# Designing a nanobody against an Actinomycetes carrier domain-containing protein

The target is a carrier domain-containing protein from Actinomycetes.

Target sequence: MAQDATARTDEITEKVTSFIRERFLDGDPQGELDETTPLLEWGVLNSLNTVVLLNYVRTDLGVTVPPRKINARDLKNIRNISEMIRKIAAESAA

Starting nanobody, numbered sequentially along the chain: EVQLAESGGGLVEPGGSLRLSCAASGRISGIFRMGWGRQAPGKQRELVATIRRDGATKYVDSVKGRFTISRDNAKNTVYLQMNSLKPEDTAVYYCNANAHDLGGRSVYSWGQGTQVTVSS

Co-folded model of the target and the binder:
């Protein structure tokens, strides 16, 4: 049952990417989404979509992001979002 | 849903200019991309120009250098400045948008269209 940290980190990134692609970008038919896509600047994330994403993270990935940790730097792109989730998950395991 | 209201179409001489506008409204949380398509008589609809919320644009080759898309994010409005118009630009022009509904889902919508006729 032991999943290593690398496999879980890859799963987090994959699931977040898939959710954003399908829910917020209609499948990304132009192929524009990658880990560094500036989600706030593009308007892919807004205040509502951020809540929707974080609820998905809670329900599907089991990670609750406290409201006080929500900031534009961590929400900038998928890479930053994944790092935020990973950090919170590691803190909960401690 | 998204409601898209186009305006600015009309009859114009070759070489002339028109400016189309489209305002978006409805039960939406935001609009990530807006654009314009057109459908000429007997042809399939084609996408003409798009603009993201951050201002990045794309155009089909046939209008590059003649058409300019812009948007006003505060008004949820997209514009198409059409210069050096040609008879082959004659079409119904449709506004489109990729918006997010109040559940965060992507919604892709088209407006009702505005006629542009380029004729002497």
């Amino acid at each position: 049952m032991a999943q290593d940290a690398t496999a879980r980190t890859d799963e987090i990134t994959e699931k977040v990417t898939s959710f954003i692609r399908e829910r917020f970008l209609d499948g990304d038919p132009q192929g524009e989404l990658d880990e560094t896509t500036p989600l706030l600047e593009w308007g892919v994330l807004n205040s509502l979509n951020t809540v929707v994403l974080l609820n998905y993270v809670r329900t599907d990935l089991g990670v609750t992001v406290p409201p006080r940790k929500i900031n534009a730097r961590d929400l900038k792109n998928i890479r930053n979002i994944s790092e935020m989730i990973r950090k919170i998950a590691a803190e909960s395991a401690a | 849903e998204v409601q898209l209201a186009e305006s600015g179409g009309g009859l114009v001489e070759p070489g002339g200019s028109l400016r189309l506008s489209c305002a978006a409204s409805g039960r939406i949380s935001g609009i990530f991309r807006m654009g314009w398509g057109r459908q000429a008589p007997g042809k399939q609809r084609e996408l003409v120009a798009t603009i993201r919320r951050d201002g990045a644009t794309k155009y089909v080759d046939s209008v590059k250098g003649r058409f300019t898309i812009s948007r006003d994010n505060a008004k949820n409005t997209v514009y198409l400045q059409m210069n050096s118009l040609k008879p082959e630009d004659t079409a119904v022009y449709y506004c489109n948008a990729n918006a997010h509904d109040l559940g965060g889902r992507s919604v892709y919508s088209w407006g009702q269209g505005t006629q542009v006729t380029v004729s002497s």

Every structure and outcome here is a computed prediction, and none has been measured.

## The target's L48 and R23

The binder's S29, in CDR1, rests against the target's helical L48. What does S29Y do? It is predicted to boost binding and becomes the running best. Tyrosine keeps L48, reaches the target's N46 and hydrogen-bonds to S47, so the larger side chain probably covers surface that serine leaves open.

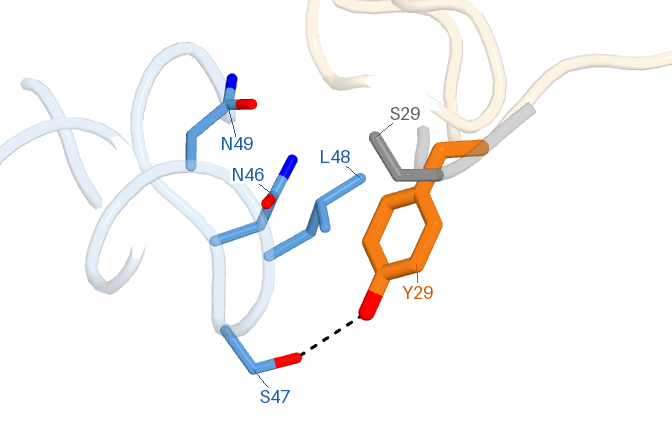
S29Y beside the target's N46, S47, L48 and N49, with the old side chain gray, the new one orange and target residues blue. Only one of the repeated predictions is pictured each time, with dashes for its possible hydrogen bonds; the description keeps to bonds found in a majority of the models.

In CDR3, the binder's R105 lies against the target's R23, positive charge beside positive charge. How does R105K compare? It scores above the running best and is kept. Lysine still touches R23, but the close approach of like charges disappears, which may ease repulsion even though lysine is also positive.

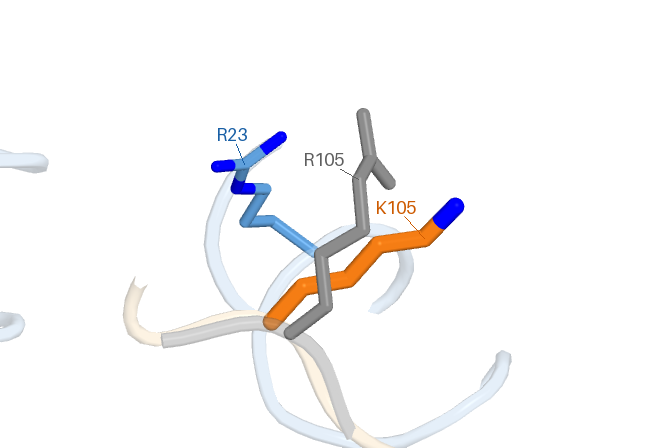
R105K next to the target's R23.

## Around the target's W42 and L25

The binder's Y29 now leans on the target's N46 and L48, and R53 in CDR2 on the target's W42. What happens with Y29F and R53K together? The pair is predicted to bind far more weakly and is dropped. Phenylalanine keeps both neighbours, while lysine only grazes W42 and G43. Poorer cover of the tryptophan may be responsible, but so may the missing tyrosine hydroxyl.

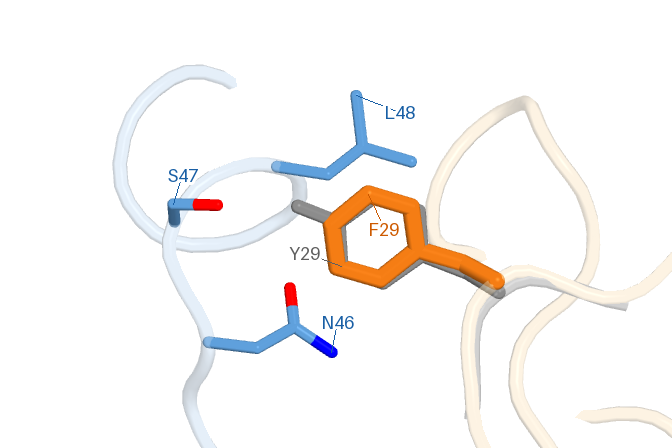
Y29F with the target's N46, S47 and L48.

The binder's F32 touches the target's L25 and W42, with a backbone hydrogen bond to the latter. Its R52 also touches W42 and forms a salt bridge with the target's E32. Where do F32Y and R52H leave the design? They score above the running best, and both stay. Tyrosine lies against the target's L25, G43 and V44, while histidine keeps W42 and hydrogen-bonds to E32. Both rings offer a packing face and a polar group, which may suit this mixed surface, though neither can be credited alone.

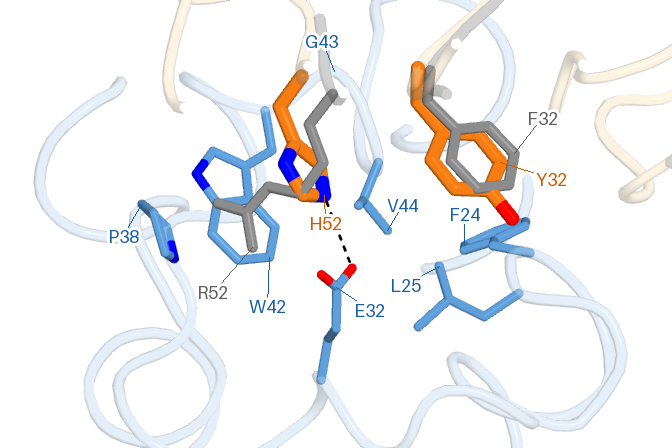
F32Y and R52H among the target's F24, L25, E32, W42, G43 and V44.

The binder's N98, in CDR3, has no lasting contact with the target. What comes of N98L? This trial scores below the running best and is set aside. Leucine reaches the target's L25, but the binder's R53 leaves W42 as other contacts shift. That rearrangement may cost more than the hydrophobic contact provides.

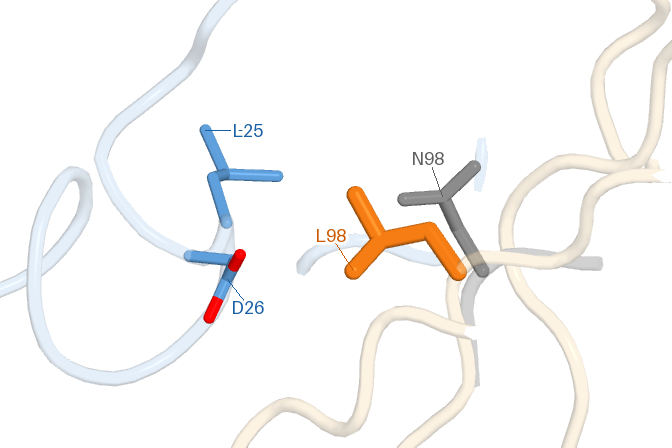
N98L near the target's L25 and D26.

In CDR2, the binder's D54 sits against the like-charged E41 of the target, and their backbones share a hydrogen bond. Does D54G change anything? It scores level with the running best and is not adopted. The backbone bond survives, while repulsion and side-chain packing vanish together, perhaps cancelling out.

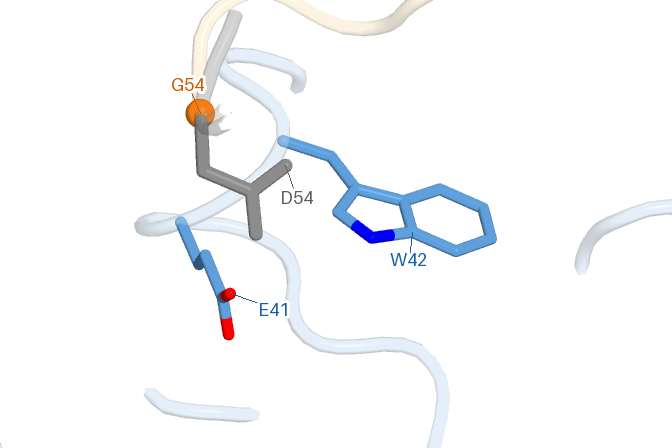
D54G beside the target's E41 and W42.

The binder's T50 just brushes the target's Q30. Its S106 lies along the target's F24, L25 and D26, bonding backbone to backbone with R23 and through its side chain to the backbones of R23 and D26. How do T50L and S106A fare? Together they are predicted to bind more tightly and become the running best. Leucine lightly touches the target's Q30 and E32, and alanine keeps the packing and the bond between backbones. The serine hydroxyl seems dispensable, but the contacts do not explain the gain.

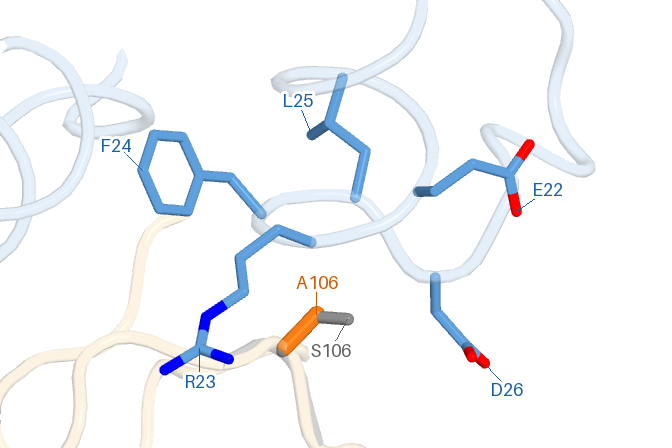
S106A along the target's R23, F24, L25 and D26.

## CDR3 and the target's F24, N46 and N49

The binder's H100 presses against the target's F24 and V44, and hydrogen-bonds to N46 and the backbone of F24. What is the effect of H100N? It is predicted to diminish binding greatly and is not kept. Asparagine still bonds to the F24 backbone and trades N46 for N49, but the packing on F24 and V44 is gone. In this setting, nothing appears to replace the ring.

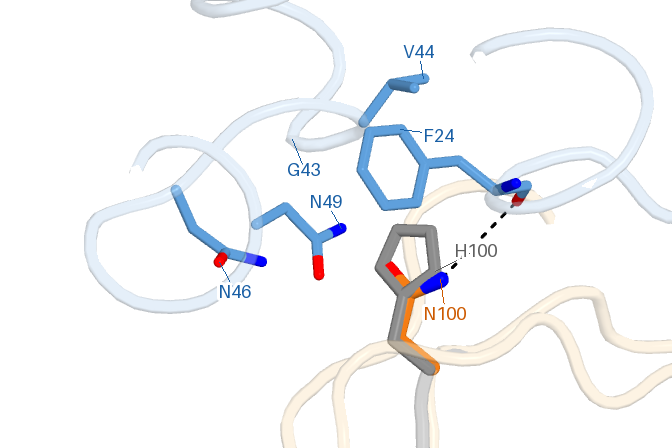
H100N among the target's F24, V44, N46 and N49.

The binder's G30, in CDR1, makes no consistent contact, and H100 is back against the target's F24, V44 and N46. What if G30S accompanies H100N? The result scores far below the running best, so both are dropped. Serine hydrogen-bonds to the target's N46, and the binder's Y32 to the F24 backbone. These polar additions apparently cannot make up for the packing that N100 again lacks.

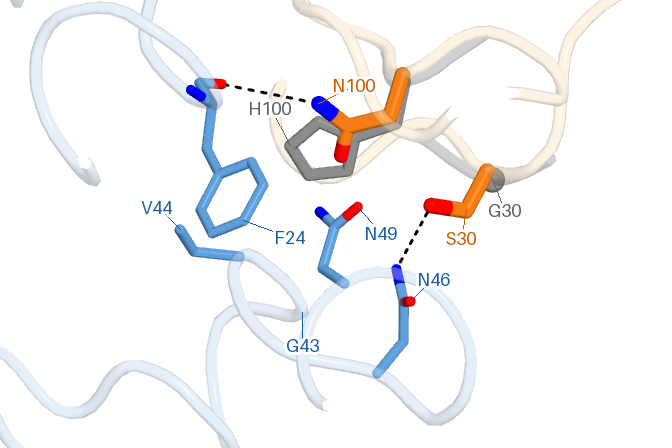
H100N and G30S with the target's F24, V44, N46 and N49.

The binder's N98 still has no regular partner. How does N98L do now that L50 and A106 are present? It is predicted to bind more weakly and is again left out. Leucine touches the target's L25, and the binder's Y32 gains W42. This time R53 loses nothing, so its earlier shift cannot be the whole explanation, and the contacts offer no other.

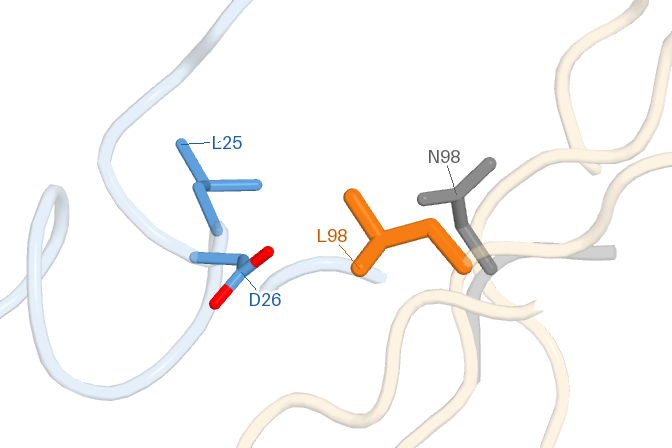
N98L beside the target's L25 and D26.

The binder's R53 touches the target's W42 and G43 and bonds to the backbone of L40. Its N98 remains free, and H100 holds the target's F24, V44 and N46. What do R53I, N98L and H100N do together? They are predicted to boost binding, and all three enter the running best.

Isoleucine rests on the target's W42, leucine on L25, and asparagine hydrogen-bonds to N46 and N49. The binder's unchanged Y32 now packs against F24 and bonds to its backbone and to N49. Tyrosine may be taking over the histidine's role, with L98 supplying hydrophobic contact nearby. R53I is never tried alone, so its share is unknown. Mutations that are unfavorable separately can still belong to a favorable combination.

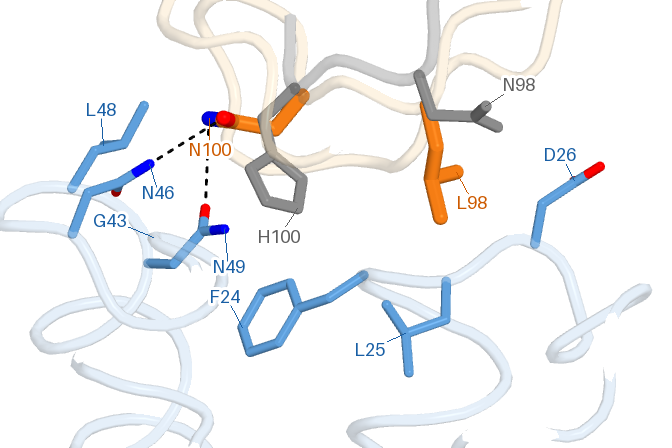
H100N and N98L among the target's F24, L25, N46 and N49.

## The CDR3 backbone beside the target's R23

The binder's G103 hydrogen-bonds through its backbone to the target's R23. What follows from G103L? Predicted binding is essentially unchanged, and glycine stays. The backbone bond persists and leucine finds no partner, suggesting that its side chain points away from the target.

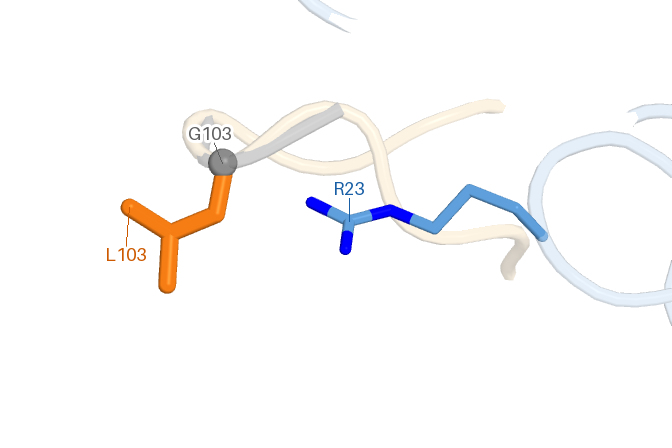
G103L near the target's R23.

The binder's G104 also bonds to the target's R23 through its backbone, while D54 lies against the target's E41. How does the design respond to D54V and G104Y? It scores far below the running best, and neither is kept. No reliable bound arrangement emerges. Tyrosine may crowd or reshape the loop, or branched valine may suit position 54 less well than aspartate or glycine.

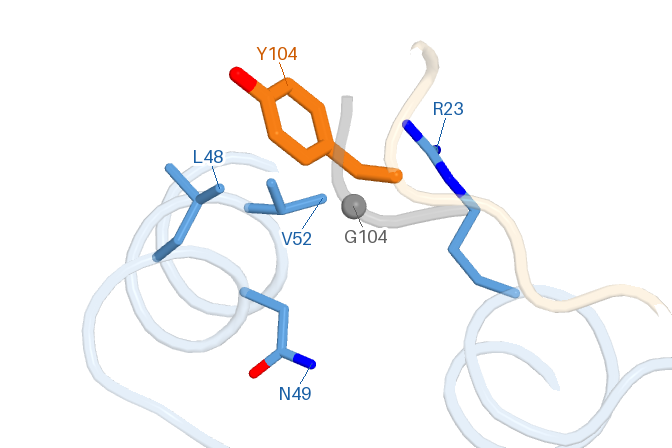
G104Y with the target's R23, L48, N49 and V52.

The binder's L98 touches the target's L25, and A106 lies along F24, L25 and D26 while bonding to the R23 backbone. What about L98F with A106L? This pair is predicted to diminish binding sharply and is discarded. The nanobody has no convincing placement on the target. Both mutations add bulk near L25, so crowding is plausible, though either could be the cause.

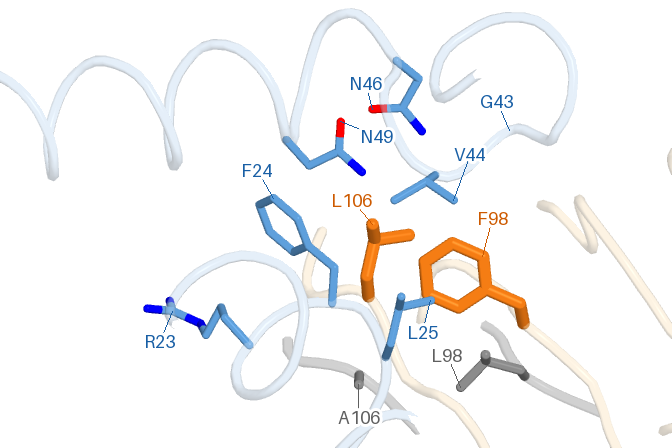
A106L and L98F around the target's R23, F24, L25 and V44.

## Around the target's E32 and F24

The binder's H52 hydrogen-bonds to the target's E32 and rests on W42. What does H52F bring? The variant is predicted to bind far more weakly, so histidine remains. Its position on the target becomes uncertain. Arginine and histidine can both donate a hydrogen bond to E32 and phenylalanine cannot, which suggests that this site needs a polar partner.

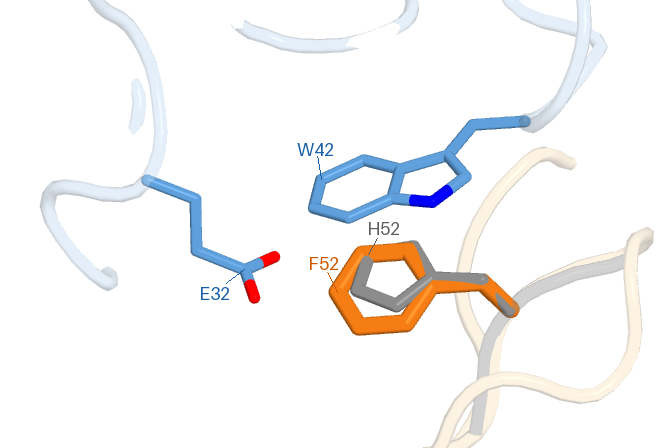
H52F, laid onto the earlier design's pose, beside the target's E32 and W42.

The binder's Y32 touches the target's F24, L25, G43 and V44, and hydrogen-bonds to N49 and the F24 backbone. How does Y32Q compare? It scores below the running best and is not carried forward. Glutamine keeps G43, V44 and the bond to the F24 backbone, but loses the packing on F24 and L25 and the bond to N49. The binder's N100 also lets go of N46. An aromatic ring probably fills this hydrophobic patch better.

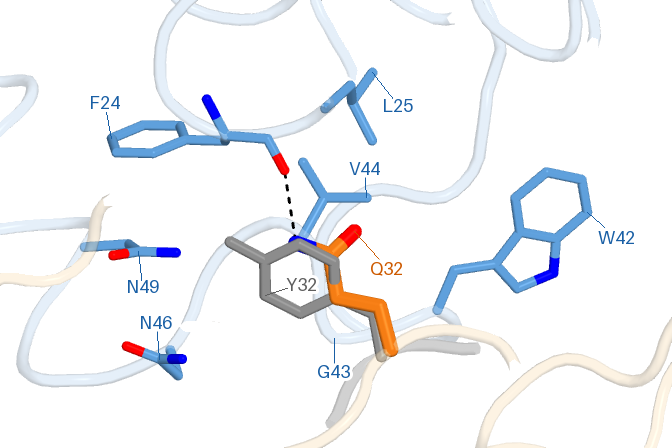
Y32Q among the target's F24, L25, G43, V44 and N49.

The binder's R33 touches the target's Q30 and forms a salt bridge with E32, while L98 sits on the target's L25. What happens under R33H and L98D? Together they score far below the running best, which stays as it is. The prediction settles on no dependable complex. Shorter, mostly neutral histidine could lose the salt bridge, and aspartate would put a charge against L25, but the trial cannot separate these explanations.

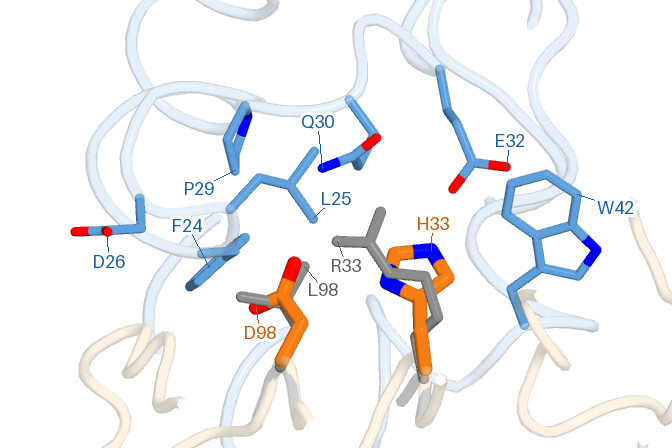
R33H and L98D, laid onto the earlier design's pose, near the target's F24, L25, D26, Q30 and E32.

## The whole interface

The best design overall carries S29Y, F32Y, T50L, R52H, R53I, N98L, H100N, R105K and S106A. It scores far above the starting nanobody, and its interface is predicted with confidence.

Final sequence: EVQLAESGGGLVEPGGSLRLSCAASGRIYGIYRMGWGRQAPGKQRELVALIHIDGATKYVDSVKGRFTISRDNAKNTVYLQMNSLKPEDTAVYYCNALANDLGGKAVYSWGQGTQVTVSS

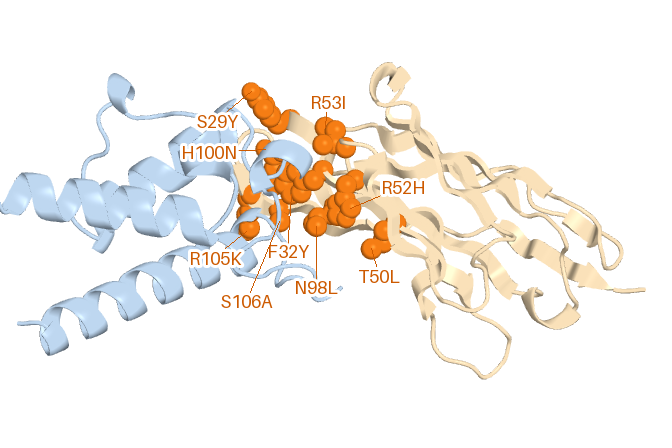
The final complex, with the target pale blue, the binder pale orange and the side chains that differ from the start as orange spheres.

## What this target wants

The predictions favor covering the target's F24, L25 and V44, with tyrosine at binder position 32 also supplying hydrogen bonds. Leucine at 98 and asparagine at 100 are favored only in combination, alongside isoleucine at 53 on the target's W42. Tyrosine at binder position 29 suits the target's N46 and L48.

Near the target's E32, the favored design offers polar partners: arginine at 33 and histidine at 52. Along the target's R23 to D26, it relies on CDR3 backbone hydrogen bonds, with glycine at 104 and a small residue at 106. Lysine is preferred to arginine at 105, while glycine at 54 and leucine at 103 make little difference.

The predictions argue against phenylalanine at binder position 52, glutamine at 32, and either N98L or H100N alone. Less certainly, because these mutations come in pairs, they discourage extra bulk at 98, 104 and 106, a charge at 98, valine at 54, histidine at 33, and Y29F with R53K.